# Designing a minibinder against FlbT

The target is the flagellar biosynthesis repressor FlbT from Methylobacterium.

Target sequence: MPLRLNLKPSETIYINGAIISNGDRATDIVIHNHCRLLRESEMITEAQATTPCSKIVLLLQNVHLDVDPDHALDDLARISAQILARMPEAGPYVSRIEKAIAEGQTYLALKHGRALAAHEAAQAPAARPAGAAGARRAARPAPPSGA

Starting binder sequence: SKKVIKEILSDFEKLKKSFKKGKSGMGLADYLQQMEQSLDFRLYHEPSKEIKKFVKEVKKLMKILVEVDDEKEVKKEIGKLLEKIIKKLKKALK

Every structure and binding outcome here comes from prediction, and none from measurement.

## Helix 2 and its flanking loops

The first mutant is F41Y + I51K. In the binder's helix 2, Phe41 lies against target Arg4, Leu5, Asn6 and Asp28, while Ile51 in helix 3 has no lasting contact. Given these changes, the binder is predicted to bind no differently, so the starting design remains the parent sequence. Tyr41 keeps the same partners, probably because the ring is preserved, and Lys51 stays out of the interface.

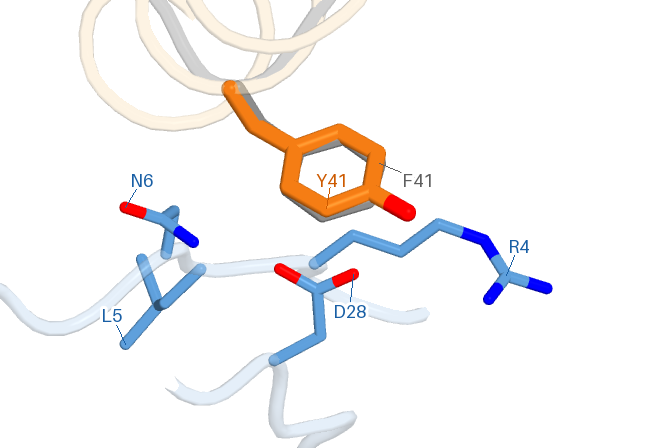
F41Y beside target Arg4, Leu5, Asn6 and Asp28, with the old side chain gray, the new one orange and target residues blue. Dashes in these pictures mark polar contacts in a single prediction; the text follows the consensus of the predictions, so the two can differ.

M26W + F41E + V66D + D69Q alters Phe41 along with loop residue Met26, which touches target Gln105, helix 3 residue Val66, which touches target Lys111, and loop residue Asp69, which pairs with target Arg96. Next to the parent sequence, this mutant is predicted to bind far worse. It has no reliable pose. Glu41 could repel target Asp28, and Asp66 puts charge at a nonpolar contact, but neither can be singled out.

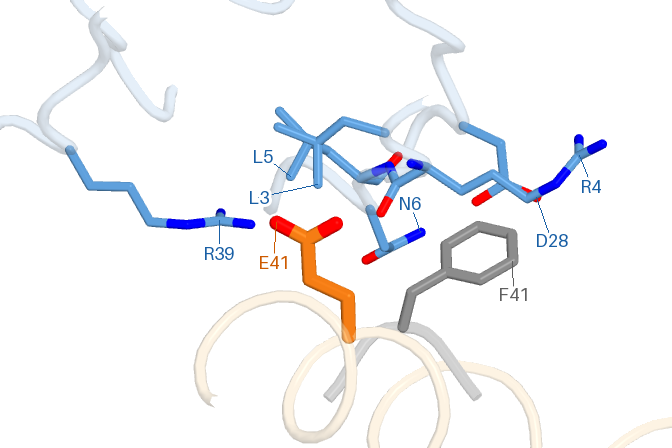
F41E overlaid on the earlier pose, near target Arg4, Leu5, Asn6 and Asp28.

M26E + A29T + Q33N + E71D changes Met26 and three other binder residues. Ala29 rests against target Tyr107 and Leu108, Gln33 touches Tyr107 and hydrogen-bonds to the target's Leu37 backbone, and Glu71 pairs with target Lys99 near the like-charged Glu103. Impaired binding is the predicted result. Glu26 loses steady contact, Thr29 hydrogen-bonds to the Leu108 backbone, and Asp71 keeps its salt bridge. Asn33 bonds to Tyr107 instead of Leu37, perhaps being too short to reach the strand.

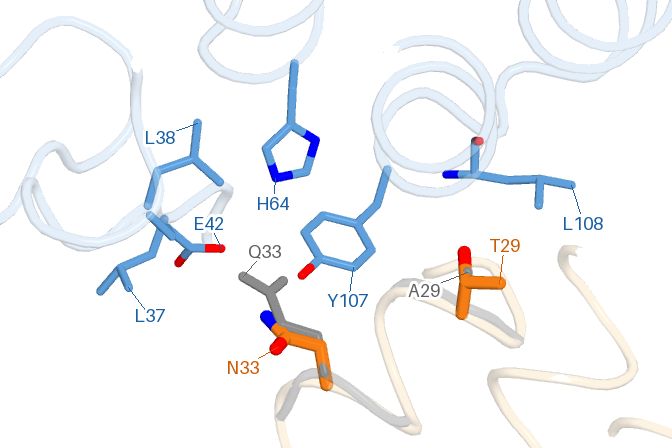
Q33N and A29T near target Leu37, Tyr107 and Leu108.

In Y44F + D69E, the binder's Tyr44 starts against target Asn6 and its Asp69 in the salt bridge with Arg96. The model indicates essentially unaltered binding, and the parent sequence stays. Both contacts survive, suggesting that the tyrosine hydroxyl is dispensable and that either acid can reach the arginine.

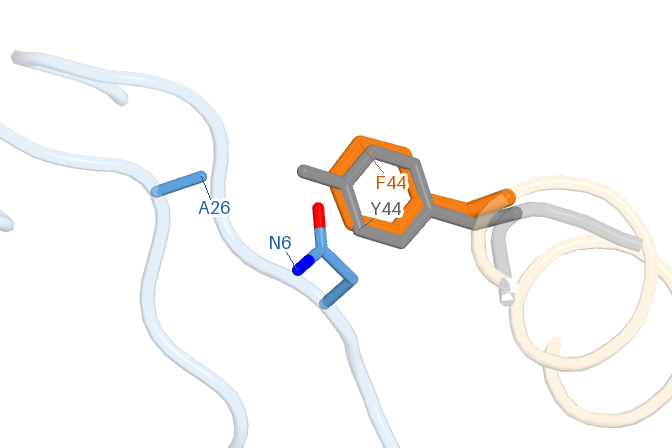
Y44F near target Asn6 and Ala26.

## The contacts around target Tyr107

M26Y + Q33R + Q34L + V66Y replaces Met26, Gln33 and Val66 together with binder Gln34, which touches target Leu3 and hydrogen-bonds to the Cys35 backbone. This mutant brings a large loss in predicted affinity. The pose moves, with Tyr26 meeting target His34 and Tyr66 bonding to Tyr107. Arg33 keeps the Leu37 bond and adds a salt bridge to target Glu42. However, Leu34 cannot make the side-chain bond to Cys35, binder Ala29 leaves Leu108, and binder Met62 leaves Tyr107. The new polar contacts apparently fail to repay these losses.

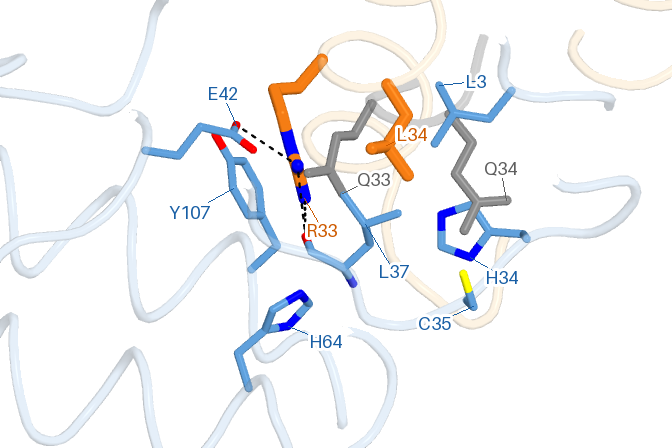
Q33R and Q34L among target Leu3, Cys35, Leu37, Glu42 and Tyr107.

G25H + M26H + A29F + V66Q changes the binder's Gly25, which grazes target Gln105 and Leu108, plus Met26, Ala29 and Val66, which meet the target's Gln105 to Lys111 stretch. With these installed, the design is expected to be a far inferior binder. No dependable pose emerges. Large rings replacing glycine and alanine may crowd this surface, though the causes cannot be separated.

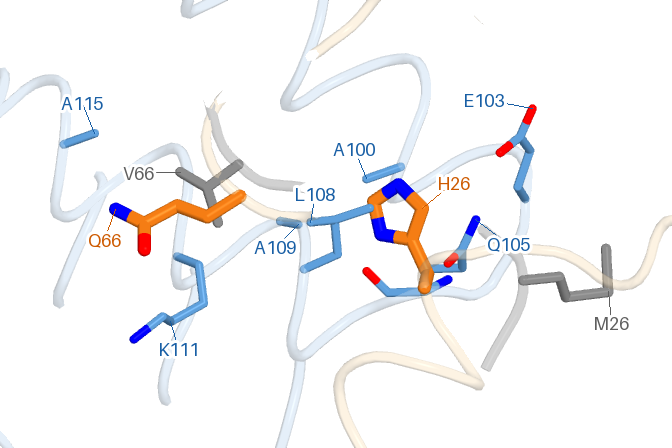
V66Q and M26H overlaid on the earlier pose, near target Gln105, Leu108 and Lys111.

F41N + V66M replaces the binder's ring over target Arg4 to Asn6 and its valine against Lys111. So changed, the binder is expected to bind about as well as the parent sequence, which is retained. Asn41 still touches Arg4 and Leu5 and hydrogen-bonds to target Asp28, while Met66 reaches both Lys111 and His112. A ring at 41 thus seems optional, at least in this pairing, and methionine preserves the nonpolar character of 66.

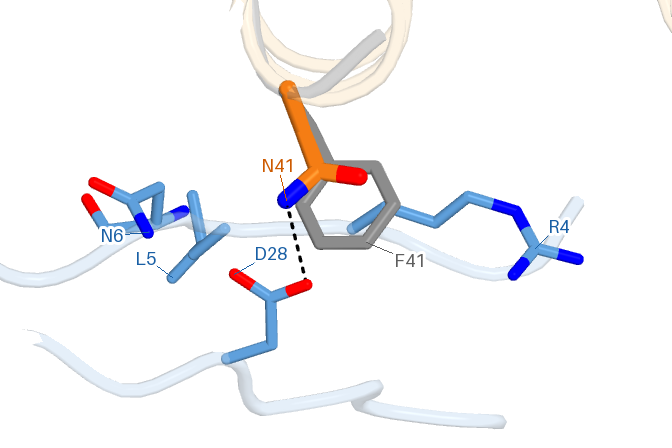
F41N beside target Arg4, Leu5, Asn6 and Asp28.

M26L + Q33I alters the binder's Met26 contact with Gln105 and its Gln33 contacts with Leu37 and Tyr107. Relative to the parent sequence, the mutant is modelled as binding far worse. In a displaced pose, Leu26 has no steady partner, Ile33 meets Gln105 and Leu108, and binder Ala29 loses Leu108. Isoleucine cannot supply the side-chain bond to Leu37, which may help hold helix 2 in place.

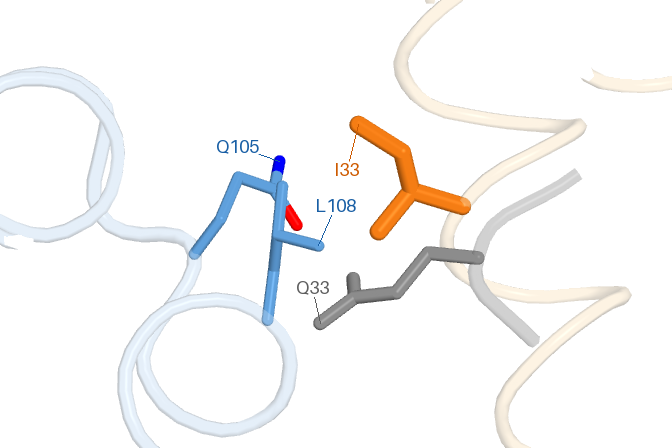
Q33I near target Gln105 and Leu108, with the old binder overlaid on the new pose.

## The edges of the interface

M26R + H45F + D69P + E71R removes the binder's Met26, its His45 hydrogen bond to target Asp28, and its acids facing target Arg96 and Lys99. Severe impairment is predicted. The complex cannot be placed with confidence. Losing a hydrogen bond and both salt bridges while bringing an arginine toward Lys99 is a plausible cause.

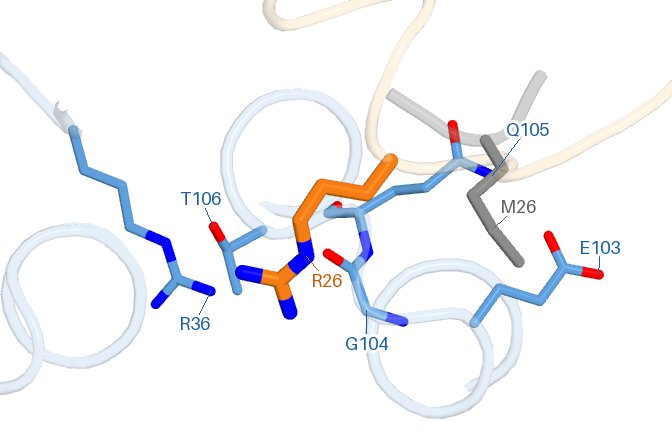
M26R overlaid on the earlier pose, near target Arg36, Glu103 and Gln105.

L28I + D30S + Q34F + Y44M runs along helix 2. Binder Leu28 brushes target Gln105, Asp30 brushes target His64 and Tyr107, Gln34 meets Leu3 and the Cys35 backbone, and Tyr44 meets Asn6. The model points to impaired binding. Ile28 and Ser30 remain marginal, and Met44 keeps Asn6. Phe34 lies against target Met1, Leu3 and Cys35 but forfeits the hydrogen bond, which may contribute to the decline.

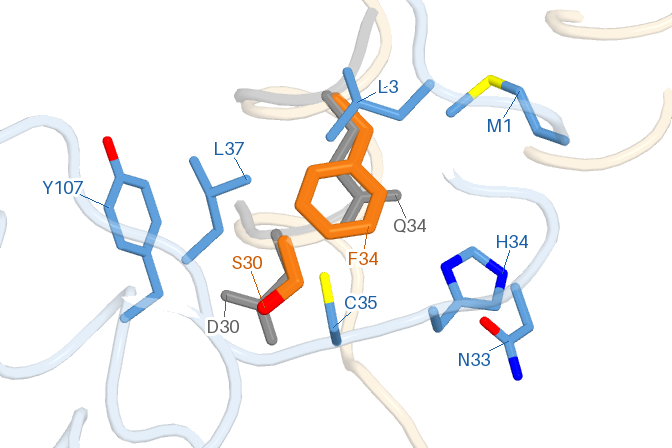
Q34F and D30S near target Met1, Leu3, His34, Cys35 and Tyr107.

K14A + K23T + F41Y + K94S combines the ring change over target Arg4 to Asn6 and Asp28 with the replacement of three binder lysines that lack steady contacts. The mutant gains predicted affinity and becomes the parent sequence. Tyr41 has the same partners as before, and the other new residues stay off the target, so contacts do not explain the gain. Because F41Y was neutral alongside I51K, reduced positive charge may matter at a site rich in arginine and lysine.

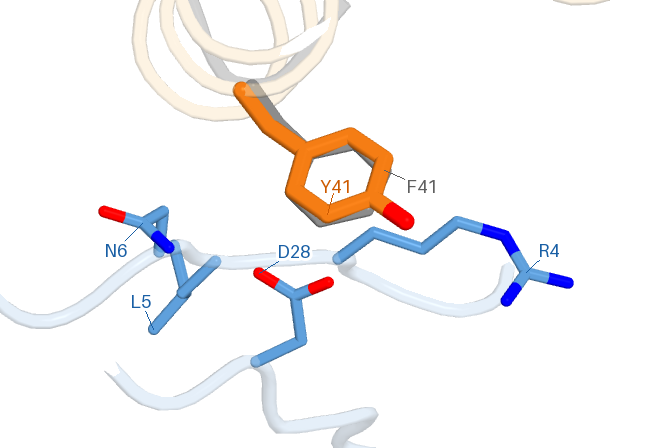
F41Y against target Arg4, Leu5, Asn6 and Asp28.

## Helix 1 and the target's N-terminus

D11Y + D30P changes the binder's Asp11, in helix 1 against target Met1, and Asp30, which now skims target His34, His64 and Tyr107. With both installed, the design is predicted to be an inferior binder. Tyr11 keeps Met1, but Pro30 only grazes Gln105. Binder Met26 moves from His34 to target Lys99, Ala100 and Glu103, Ala29 loses Leu108, and Gln34 loses its Cys35 bond. Proline may disturb the start of helix 2.

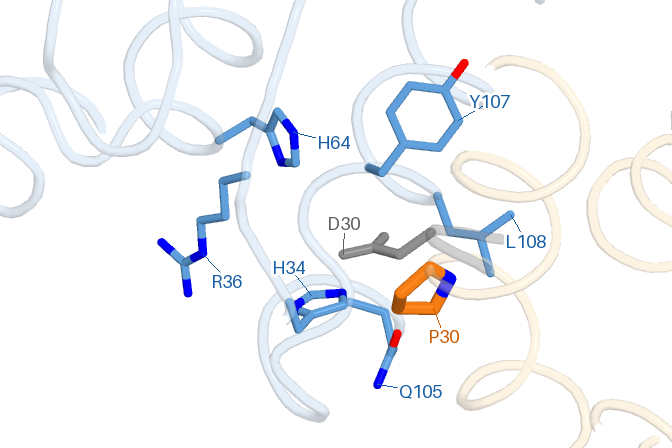
D30P near target His34, His64, Gln105 and Tyr107.

R42F + K88A replaces basic residues in the binder's helices 2 and 4, neither in steady contact with the target. Given these changes, the binder is predicted to bind better, and this mutant becomes the parent sequence. Neither new residue engages the target, yet the pose shifts. In helix 1, Glu7 meets target Arg4, Asp11 trades Met1 for a salt bridge with Arg4, and Ser18 meets Met1. Binder Gln34 and Gln37 give up their bonds to target Cys35 and Arg39. The effect looks indirect, possibly again through lower positive charge.

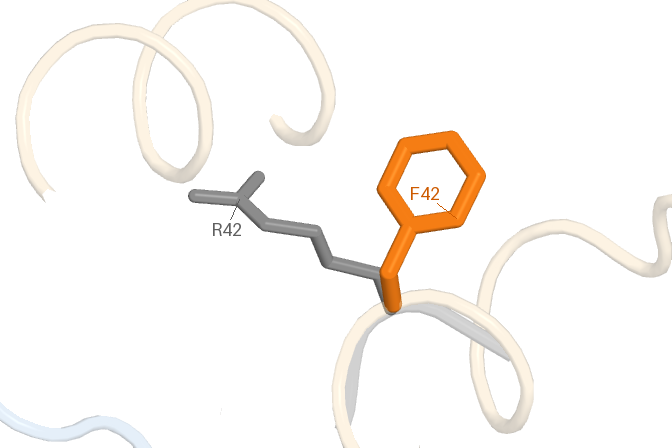
R42F, with no target residue near enough to be drawn.

## Helix 3 and the two ends of helix 2

In D30N + K59M + E67L + D69E, binder Asp30 starts against target His34, Glu67 barely reaches Arg96, and Lys59 and Asp69 have no steady partners. Next to the parent sequence, the mutant is expected to bind far worse. Leu67 finds target Ala115 and Glu69 pairs with Arg96, while Met59 stays clear. But the pose moves, Asn30 only brushes His34, and binder Ser18 and Met26 leave Met1. The N-terminal contacts may be worth more than those gained.

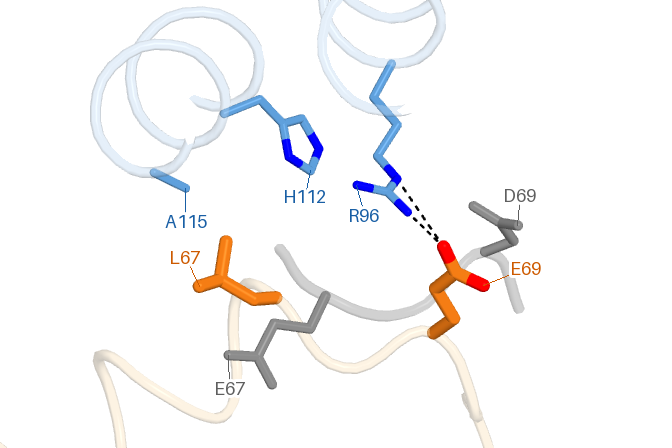
E67L and D69E near target Arg96, His112 and Ala115.

G25T + D69S changes two binder loops, where Gly25 skims target Gln105 and Asp69 lacks a steady contact. A large impairment is predicted. Ser69 hydrogen-bonds to Arg96 and Thr25 has no lasting partner, while the binder shifts and loses the contacts that Glu7, Asp11 and Ser18 made with Arg4 and Met1. The loop may need glycine's flexibility, although that change is not isolated.

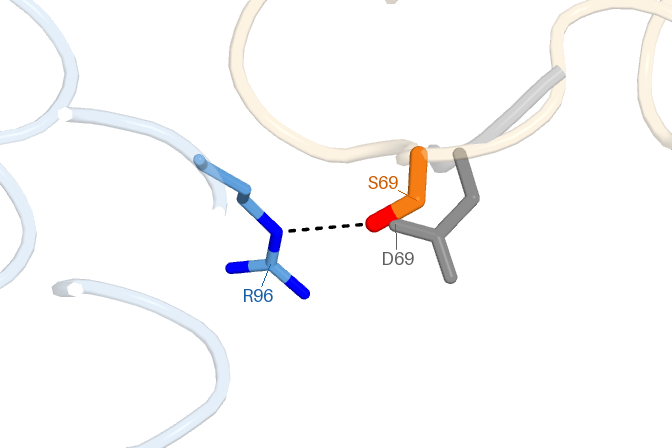
D69S beside target Arg96.

D30T + V66T replaces the binder's Asp30, against His34, and Val66, which touches target Lys111 and His112 and hydrogen-bonds to the latter through its backbone. The model gives greatly impaired binding. The pose shifts, Thr30 barely reaches His34, and Thr66 retains only Lys111. The backbone bond from binder Gly27 to Gln105 disappears, as do the Ser18 and Met26 contacts with Met1. Threonine matches valine's shape, so its polarity may be the problem at 66, though the missing acid at 30 could matter as much.

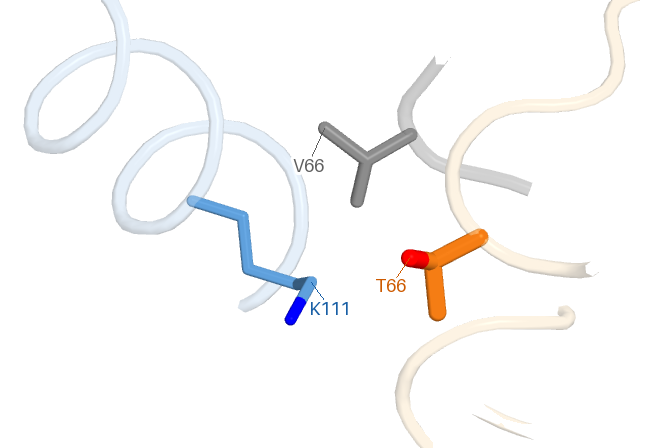
V66T beside target Lys111, with the old binder overlaid on the new pose.

Q33Y + Y44K alters the binder's Gln33, bonded to the Leu37 backbone beside Tyr107, and Tyr44, against Asn6. This mutant loses predicted affinity. Tyr33 touches Leu37 and Tyr107 and bonds to target Glu42, but the backbone bond is gone, and binder Ser18 and Met26 leave Met1. Lys44 keeps Asn6 while adding positive charge. Either the lost bond or the added charge could be responsible.

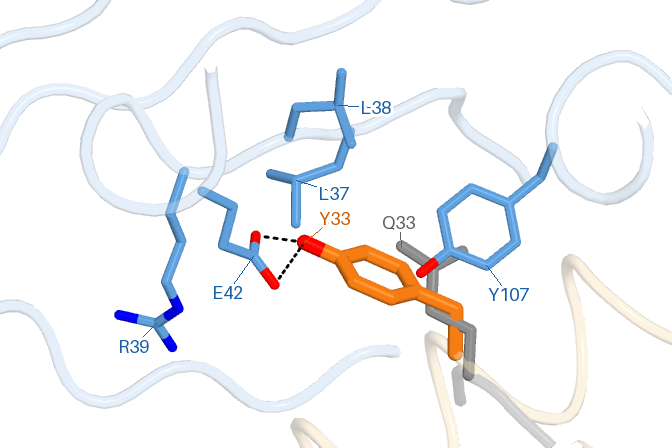
Q33Y among target Leu37, Glu42 and Tyr107.

## What FlbT wants from a binder

The best design carries K14A + K23T + F41Y + R42F + K88A + K94S. It has a confidently modelled interface and is predicted to bind far better than the start.

Final binder sequence: SKKVIKEILSDFEALKKSFKKGTSGMGLADYLQQMEQSLDYFLYHEPSKEIKKFVKEVKKLMKILVEVDDEKEVKKEIGKLLEKIIKALKKALS

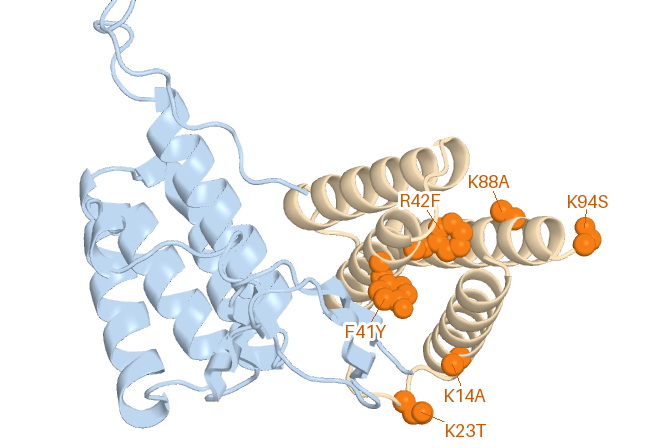
The final complex, with the target pale blue, the binder pale orange and the side chains that differ from the start as orange spheres.

The predictions favor keeping the binder's helix 2 along the target's N-terminal strand. Glutamines suit this exposed backbone: Gln33 bonds to target Leu37, Gln34 bonds to Met1 and Pro2, and Gln37 lies against Leu3 and Leu5. Position 41 accepts phenylalanine, tyrosine or, alongside Met66, asparagine. In the final model, Tyr41 and His45 both bond to target Asp28. Either tyrosine or phenylalanine at 44 covers Asn6.

Against the target's helix, the predictions favor nonpolar side chains: a small Ala29 and Leu65 at Leu108, Met62 at Tyr107 and Lys111, and valine or methionine at 66. Near the target's N-terminus, binder Asp11 pairs with Arg4, while Leu15, Ser18 and Met26 surround Met1. Binder Gly27 holds Gln105 through its backbone.

Every mutant that replaces binder Gly25, Met26, Ala29, Asp30, Gln33 or Gln34, or puts a polar residue at 66, is predicted to bind worse, though always with other changes present. The models argue against trading these contacts for new bonds to target Glu42 or Arg96. Both predicted gains come from mutants that remove basic residues outside the interface, which makes lower positive charge a promising but unproven direction.